# Substitutions in a nanobody directed at diazepam-binding inhibitor

The nanobody covers a mostly helical surface of diazepam-binding inhibitor, where aromatic and aliphatic side chains lie beside polar groups and a loop. Every structure and binding outcome here is a computed prediction rather than a measurement.

Target sequence: MPSPAFETAWKESQQLDKKPTNDEMLDLYAYGKIAKQEEVKKPGLMDVYGKAKYNHWQKIVENGIHADEAEKKYIDLVSDLKTKYGFNG

Starting binder: QVQLVESGGGLVRTGGSLRLSCAASGSASWGYDTKWYRQAPGLQREWIATISSFGTIYYASSVEGRFTGSRENEETVYLYLNNLEPEDTAVYYCEVTHFLYGETYWGQGTQVTVSS

Predicted starting complex, target first:
């Protein structure tokens, strides 16, 4: 079960004052999936948007990032995004 | 809780135009992917457009060139319906899914009626 700190970061990421970049969004997605121990299914051939999410997640998994480390990276990323973009939660 | 408000439907003559809007408000301030669907009486619901949170817009071949999507802001998207024909008569729905959370929300739909 994810830690209280992760649950806080999960809720706070919803309240950024500006949209993160596509790469930052992909990091949040991938670290979130890994932290929750969820797999990303391979998308259909025509699903370009789903391919970006899947490929990014797969690369991070293949680099050996596991749930505990992904949780920490997610929390740290959200902290950075709050500073960069503002937070009104 | 995502709140969805669809609007802009109405009665229009063949060749006319309408602007539909889909406004999503709720727990998240960013990251909504919006899909537009329509359902004519007696037919299955048909996907017609996707306005992704990455900013890419995709269209079904049945509407490409006539319908144009746009994103006003993180919560609101538009679908411009041009050169409308009676066959475009349907209830138009938006479907909103958050990039991270994956849960899908549907609006109540807005009626578009195209008269000859």
């Amino acid at each position: 079960m994810p830690s209280p700190a992760f649950e806080t970061a999960w809720k706070e990421s919803q309240q950024l004052d500006k949209k993160p970049t596509n790469d930052e969004m992909l990091d949040l997605y991938a670290y979130g999936k890994i932290a929750k121990q969820e797999e990303v299914k391979k998308p259909g051939l025509m699903d370009v948007y789903g391919k970006a999410k899947y490929n990014h997640w797969q690369k991070i998994v293949e680099n050996g990032i596991h749930a505990d480390e992904a949780e920490k990276k997610y929390i740290d990323l959200v902290s950075d995004l709050k500073t960069k973009y503002g937070f009104n939660g | 809780q995502v709140q969805l408000v669809e609007s802009g439907g109405g009665l229009v003559r063949t060749g006319g135009s309408l602007r539909l809007s889909c406004a999503a408000s709720g727990s998240a301030s960013w990251g909504y992917d919006t899909k537009w669907y329509r359902q004519a009486p007696g037919l299955q619901r048909e996907w017609i457009a996707t306005i992704s949170s990455f900013g890419t817009i995709y269209y079904a071949s049945s509407v490409e060139g006539r319908f144009t999507g746009s994103r006003e802001n993180e919560e609101t998207v538009y679908l411009y319906l041009n050169n409308l024909e009676p066959e475009d008569t349907a209830v138009y729905y938006c479907e909103v899914t958050h990039f991270l959370y994956g849960e899908t929300y549907w609006g109540q739909g807005t009626q578009v009626t195209v008269s000859s």

Numbering is sequential along each chain, not by an antibody scheme. Each variant is built on and compared with the template, the best design so far.

(1) F54->W alters a binder CDR2 residue that rests against target N22, M25, L26 and Y49. The change is predicted to reduce affinity and is not kept. Tryptophan reaches target A52 but loses M25, suggesting that the larger ring sits less well on this patch.

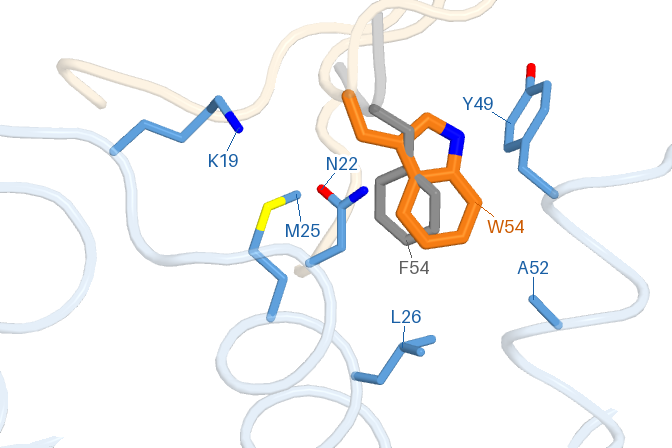
F54->W is shown with the old side chain in gray, the new one in orange, and target residues including M25, Y49 and A52 in blue. Dashes in these pictures mark polar contacts in a single prediction; only those that persist from model to model count as bonds in the text.

(2) D33->Y replaces a CDR1 aspartate that touches and hydrogen-bonds to target Y49. Predicted affinity falls sharply, and the template stands. The complex cannot be modelled reliably; a bulky ring may not fit where the short carboxylate does.

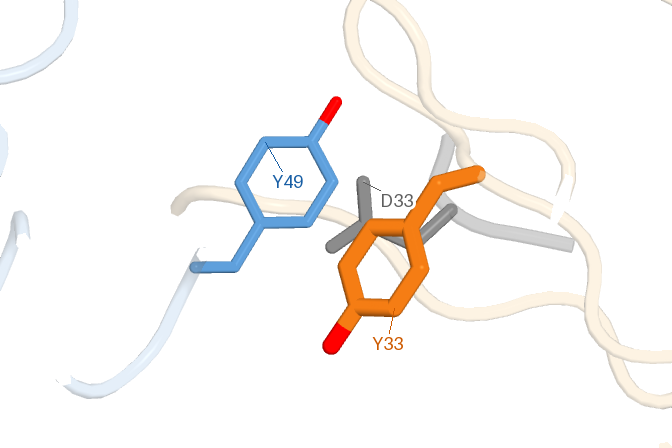
D33->Y is shown beside target Y49.

(3) F54->P removes the aromatic ring lying against target N22, M25, L26 and Y49. It appears detrimental to modelled binding and is set aside. Proline loses target M25 and L26, and binder D33 and S53 no longer hydrogen-bond to Y49. These losses probably outweigh a new salt bridge from binder E74 to target K19.

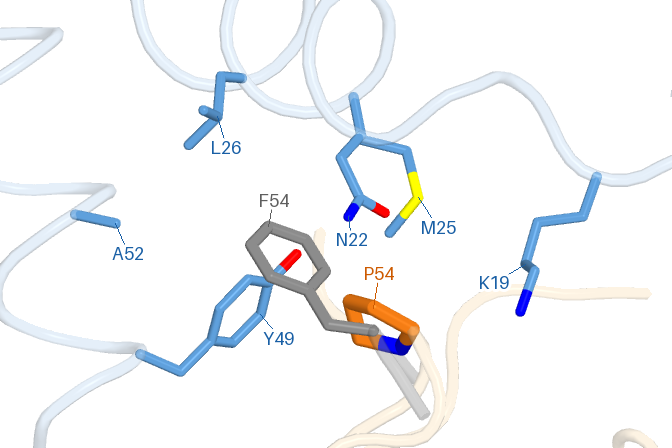
F54->P is shown among target N22, M25, L26 and Y49.

(4) F54->V puts a small, branched side chain at the same patch. The computed loss of affinity is large, so F54 stays. No dependable binding geometry emerges, perhaps because valine is too short to span the surface that phenylalanine covers.

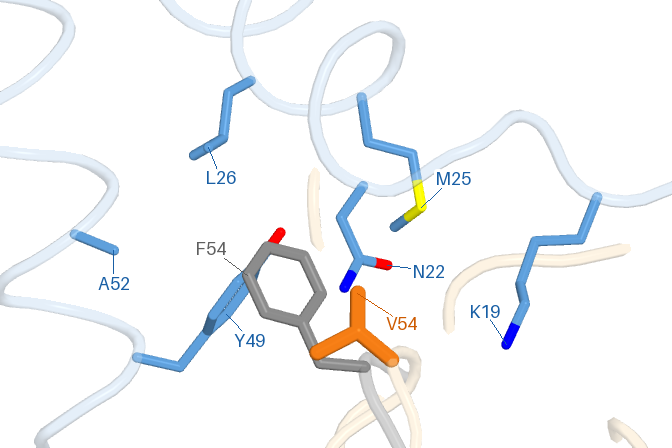
F54->V is shown with target N22, M25, L26 and Y49.

(5) F54->Y adds a hydroxyl to the ring that contacts target M25 and its neighbors. Predicted affinity falls, leaving the template unchanged. Tyrosine gains target A52 and a backbone hydrogen bond to N22 but, like tryptophan and proline, loses M25. That nonpolar contact is likely part of phenylalanine's advantage.

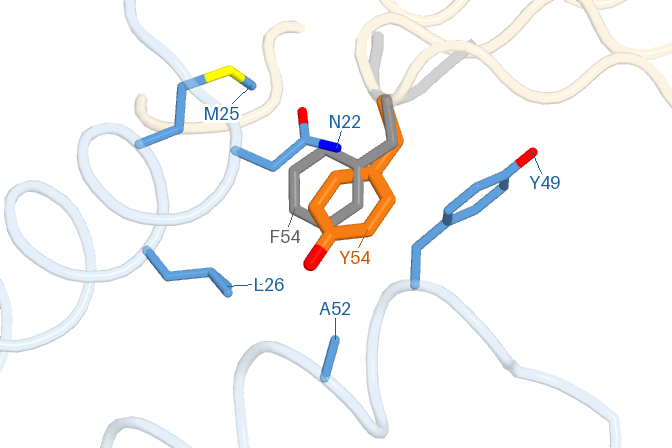
F54->Y is shown near target N22, M25 and A52.

(6) W30->D replaces a CDR1 tryptophan that hydrogen-bonds to the target S13 backbone and nestles among S13, L16, K19, P20, M25 and L28. It appears highly detrimental to predicted binding and is dropped. The binder's placement becomes uncertain, plausibly because a small, charged group cannot fill this largely nonpolar site.

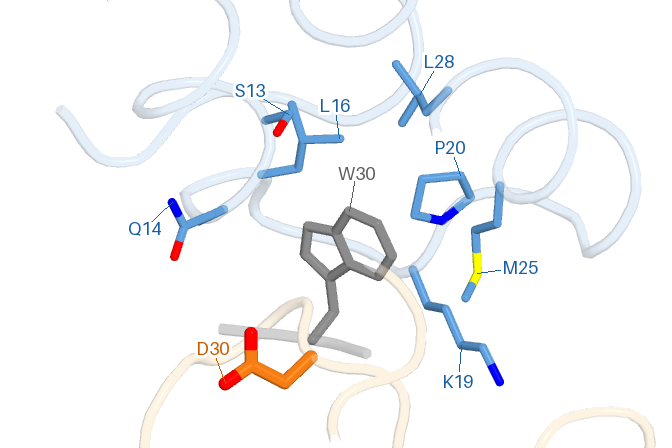
W30->D is shown among target S13, L16, P20, M25 and L28.

(7) S53->G removes a CDR2 hydroxyl that hydrogen-bonds to target Y49. This is an affinity-reducing change in the model, and serine stays. The glycine backbone bonds to target K19, which apparently does not make up for the lost Y49 bond.

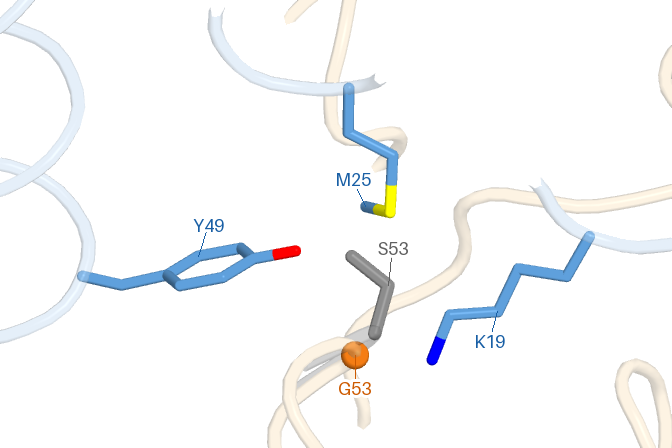
S53->G is shown with target K19, M25 and Y49.

(8) F99->M modifies CDR3, where phenylalanine contacts target M25, L26, Y29, Y49 and K53. Predicted affinity rises, and the variant becomes the template. Methionine keeps only M25 and Y29, but binder Y58 now bonds to the target Y49 backbone, binder E74 forms a salt bridge with K19, and binder L100 reaches W10. Binder S27 and Y101 lose hydrogen bonds to target Q14 and W10, respectively, and binder W30 loses packing against S13. The flexible side chain may let the whole interface settle more favorably.

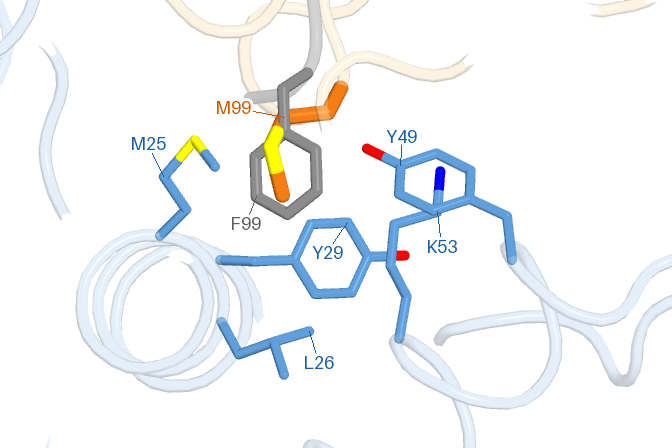
F99->M is shown among target M25, L26, Y29, Y49 and K53.

(9) S53->E replaces the serine that hydrogen-bonds to target Y49 and, through its backbone, to K19. It appears strongly detrimental to computed binding and is discarded. No reliable complex results, suggesting that glutamate is too long for this site despite the nearby lysine.

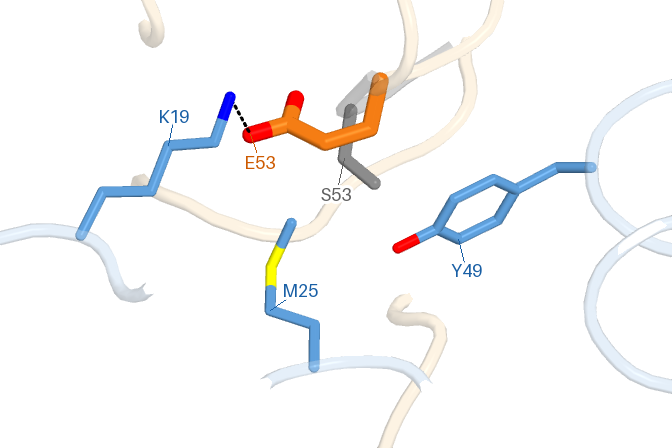
S53->E is shown near target K19 and Y49.

(10) D33->F exchanges the aspartate bonded to target Y49 for a nonpolar ring. A large reduction in affinity is predicted, so D33 remains. As with tyrosine, the binding mode is unresolved, consistent with a need for a small polar partner for Y49.

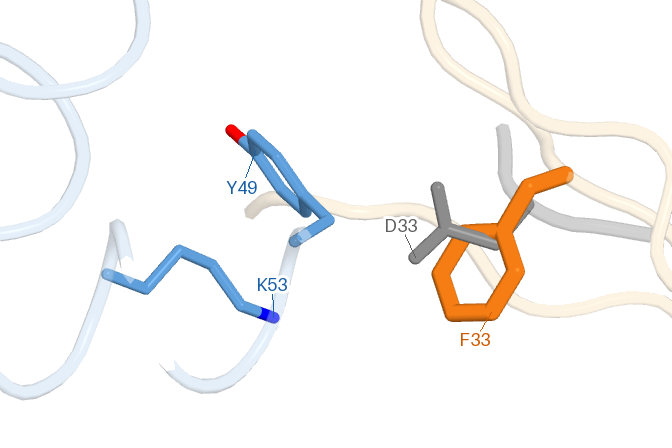
D33->F is shown beside target Y49 and K53.

(11) Y101->S shortens a CDR3 residue that lies against target W10 and Q14 and hydrogen-bonds to S13. Modelled affinity rises, and the substitution joins the template. Serine only grazes W10, while binder W30 regains packing against target S13, and binder H98 meets Q14 as binder A28 leaves it. Removing the ring may give neighboring residues room to approach.

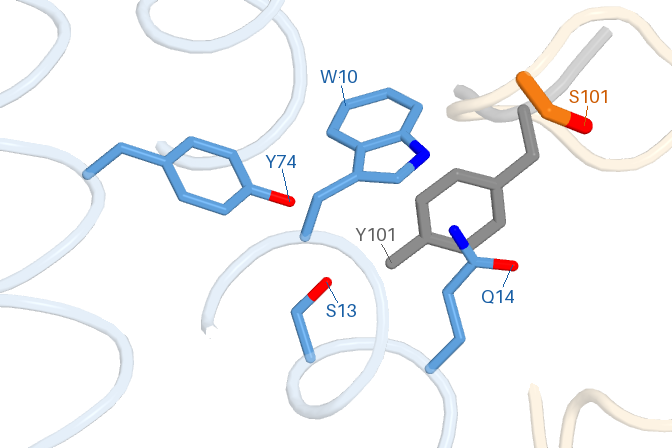
Y101->S is shown with target W10, S13 and Q14.

(12) S27->N/Y58->S/H98->Y changes all three CDRs. In the template, S27 bonds through its backbone to target Q15, Y58 bonds to the backbone of target V48 and Y49, and H98 touches target Q14. The combination appears beneficial to predicted binding and is carried forward. Binder N27 and Y98 preserve their predecessors' contacts, S58 makes no lasting contact, and A28 returns to target Q14. The Y58 bonds seem dispensable here, but no single substitution can be credited.

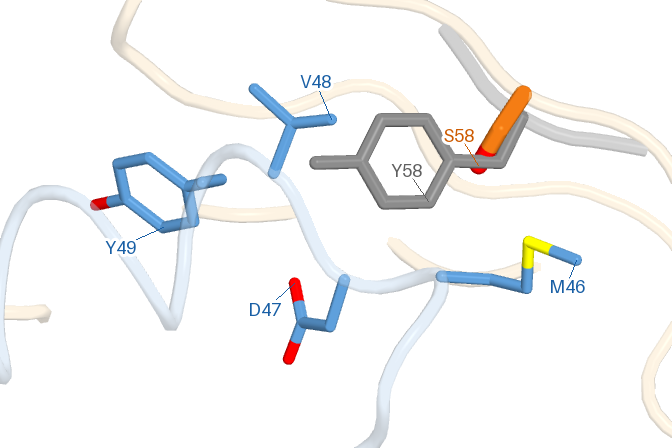
Y58->S is shown near target V48 and Y49.

(13) S29->W/F54->S/M99->F replaces a serine bonded to the backbone of target Q14 and L16, the ring on target N22, M25, L26 and Y49, and the methionine on target M25 and Y29. The set is strongly affinity-reducing in the model and is not retained. No trustworthy structure is available to separate the effects, although crowding at binder position 29 and lost packing at 54 are both plausible.

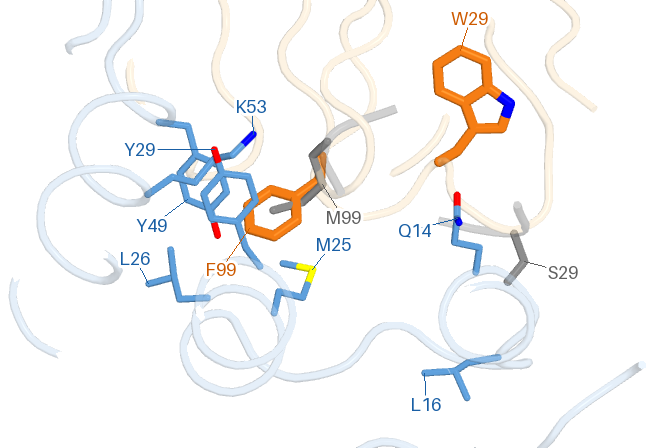
M99->F and S29->W are shown with target Q14, L16, M25 and Y29.

(14) S53->Q places a longer, neutral side chain where serine bonds to target K19 and Y49. Expected affinity drops steeply, and the template stands. The binder again lacks a well-defined position. Since glutamine and glutamate fare alike, size is a likelier cause than charge.

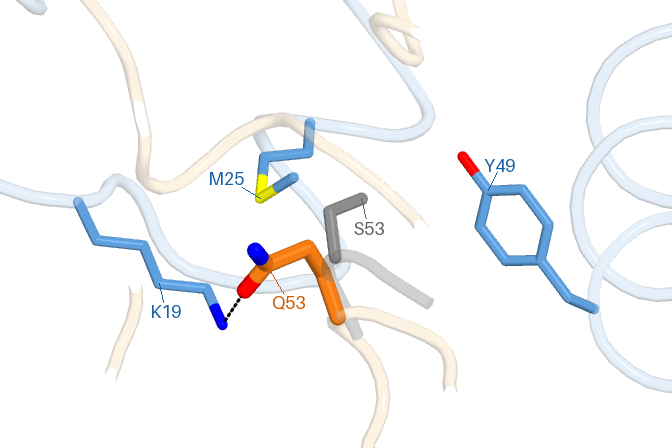
S53->Q is shown beside target K19, M25 and Y49.

(15) N27->Q/A28->T/S52->W alters residues that contact target Q15, Q14 and Y49, respectively. It appears very detrimental to modelled binding and is rejected. Binder T28 and W52 keep their partners, but Q27 merely brushes target Q14 and Q15. Binder S53 loses its Y49 bond, binder M99 shifts from Y29 to Y49, and binder W30 gains L16. The new tryptophan may disturb the arrangement around target Y49, though its effect is not isolated.

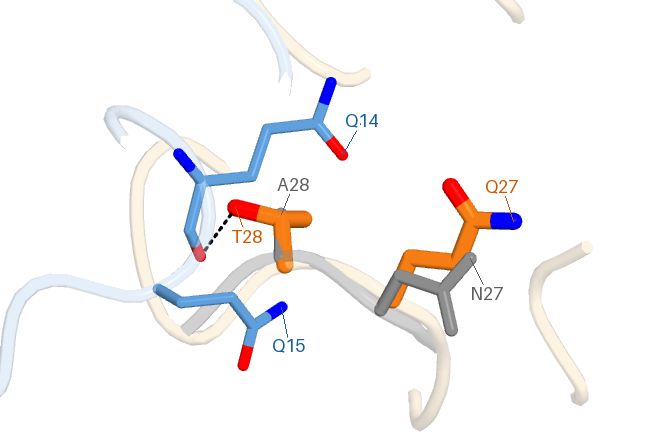
A28->T and N27->Q are shown with target Q14 and Q15.

(16) L100->A trims a CDR3 leucine seated against target W10, L28 and Y29. The change greatly reduces predicted affinity, so leucine stays. Alanine instead touches target S13 and makes a backbone hydrogen bond to Y74, while binder S53 loses its Y49 bond. Salt bridges form from binder D33 and K35 to target K53 and D47, but seemingly cannot replace the hydrophobic packing.

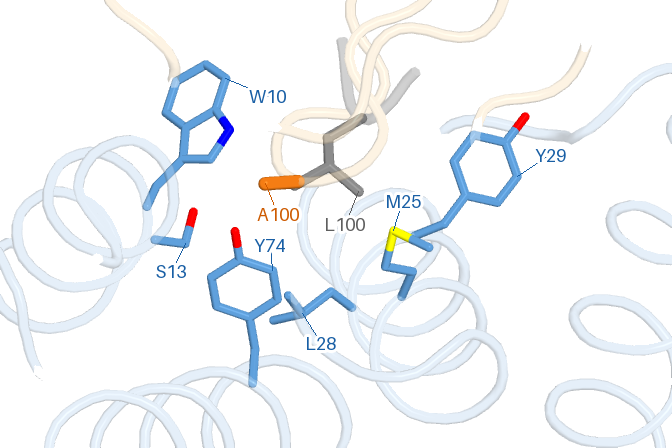
L100->A is shown among target W10, L28, Y29 and Y74.

(17) Y98->D puts a carboxylate in place of the ring resting on target Q14. Computed affinity falls markedly, and Y98 is kept. The complex is too uncertain to interpret, though lost packing and the cost of burying a charge could both contribute.

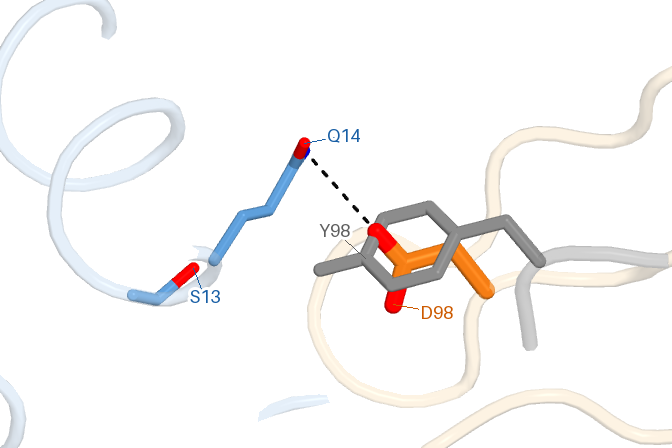
Y98->D is shown near target S13 and Q14.

(18) N27->S/F54->L/L100->F changes the residue bonded to target Q15, the ring on target N22, M25, L26 and Y49, and the leucine on target W10, L28 and Y29. It appears largely inconsequential for predicted binding, and the template is unchanged. Both hydrophobic replacements keep their partners, including M25. Binder S27 and L54 gain hydrogen bonds to target Q14 and N22, while binder S53 loses its Y49 bond, so gains and losses may cancel.

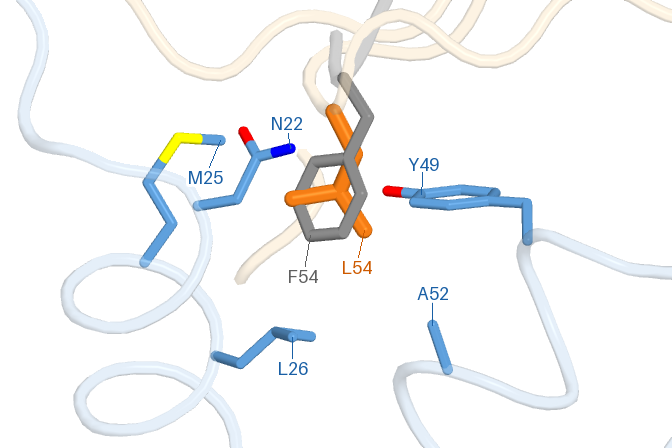
F54->L is shown with target N22, M25, L26 and Y49.

The best design is variant 12, which carries S27->N/Y58->S/H98->Y/F99->M/Y101->S. It is predicted to bind far better than the starting nanobody, and its interface is modelled with confidence.

Final binder: QVQLVESGGGLVRTGGSLRLSCAASGNASWGYDTKWYRQAPGLQREWIATISSFGTISYASSVEGRFTGSRENEETVYLYLNNLEPEDTAVYYCEVTYMLSGETYWGQGTQVTVSS

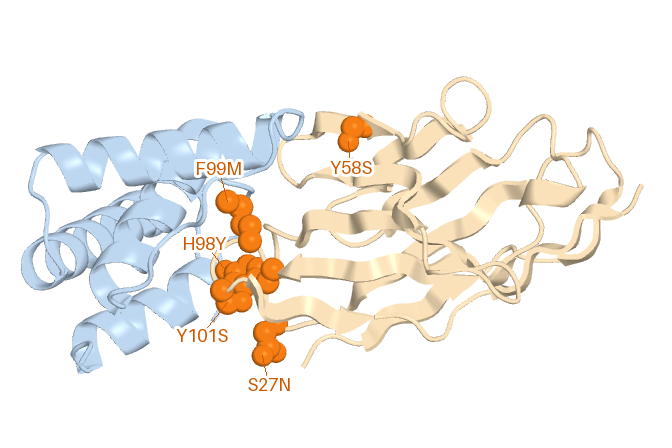
The final complex is shown with the target in pale blue, the binder in pale orange, and side chains that differ from the start as orange spheres.

The predictions favor a binder that covers target M25, L26, L28 and Y29 with well-fitted hydrophobic side chains: tryptophan at 30, phenylalanine at 54, methionine at 99 and leucine at 100. Leucine at 54 and phenylalanine at 100 appear tolerable, though they occur only in combination. Around this core, the models favor small polar residues, with binder D33, S52 and S53 at target Y49, and binder S29 against the backbone of Q14 and L16. Serine is preferred to tyrosine at binder position 101, and a ring at 98 suits target Q14. The predictions disfavor aromatic rings at 33, glycine or long side chains at 53, aspartate at 30 or 98, alanine at 100, and replacements at 54 that give up contact with target M25.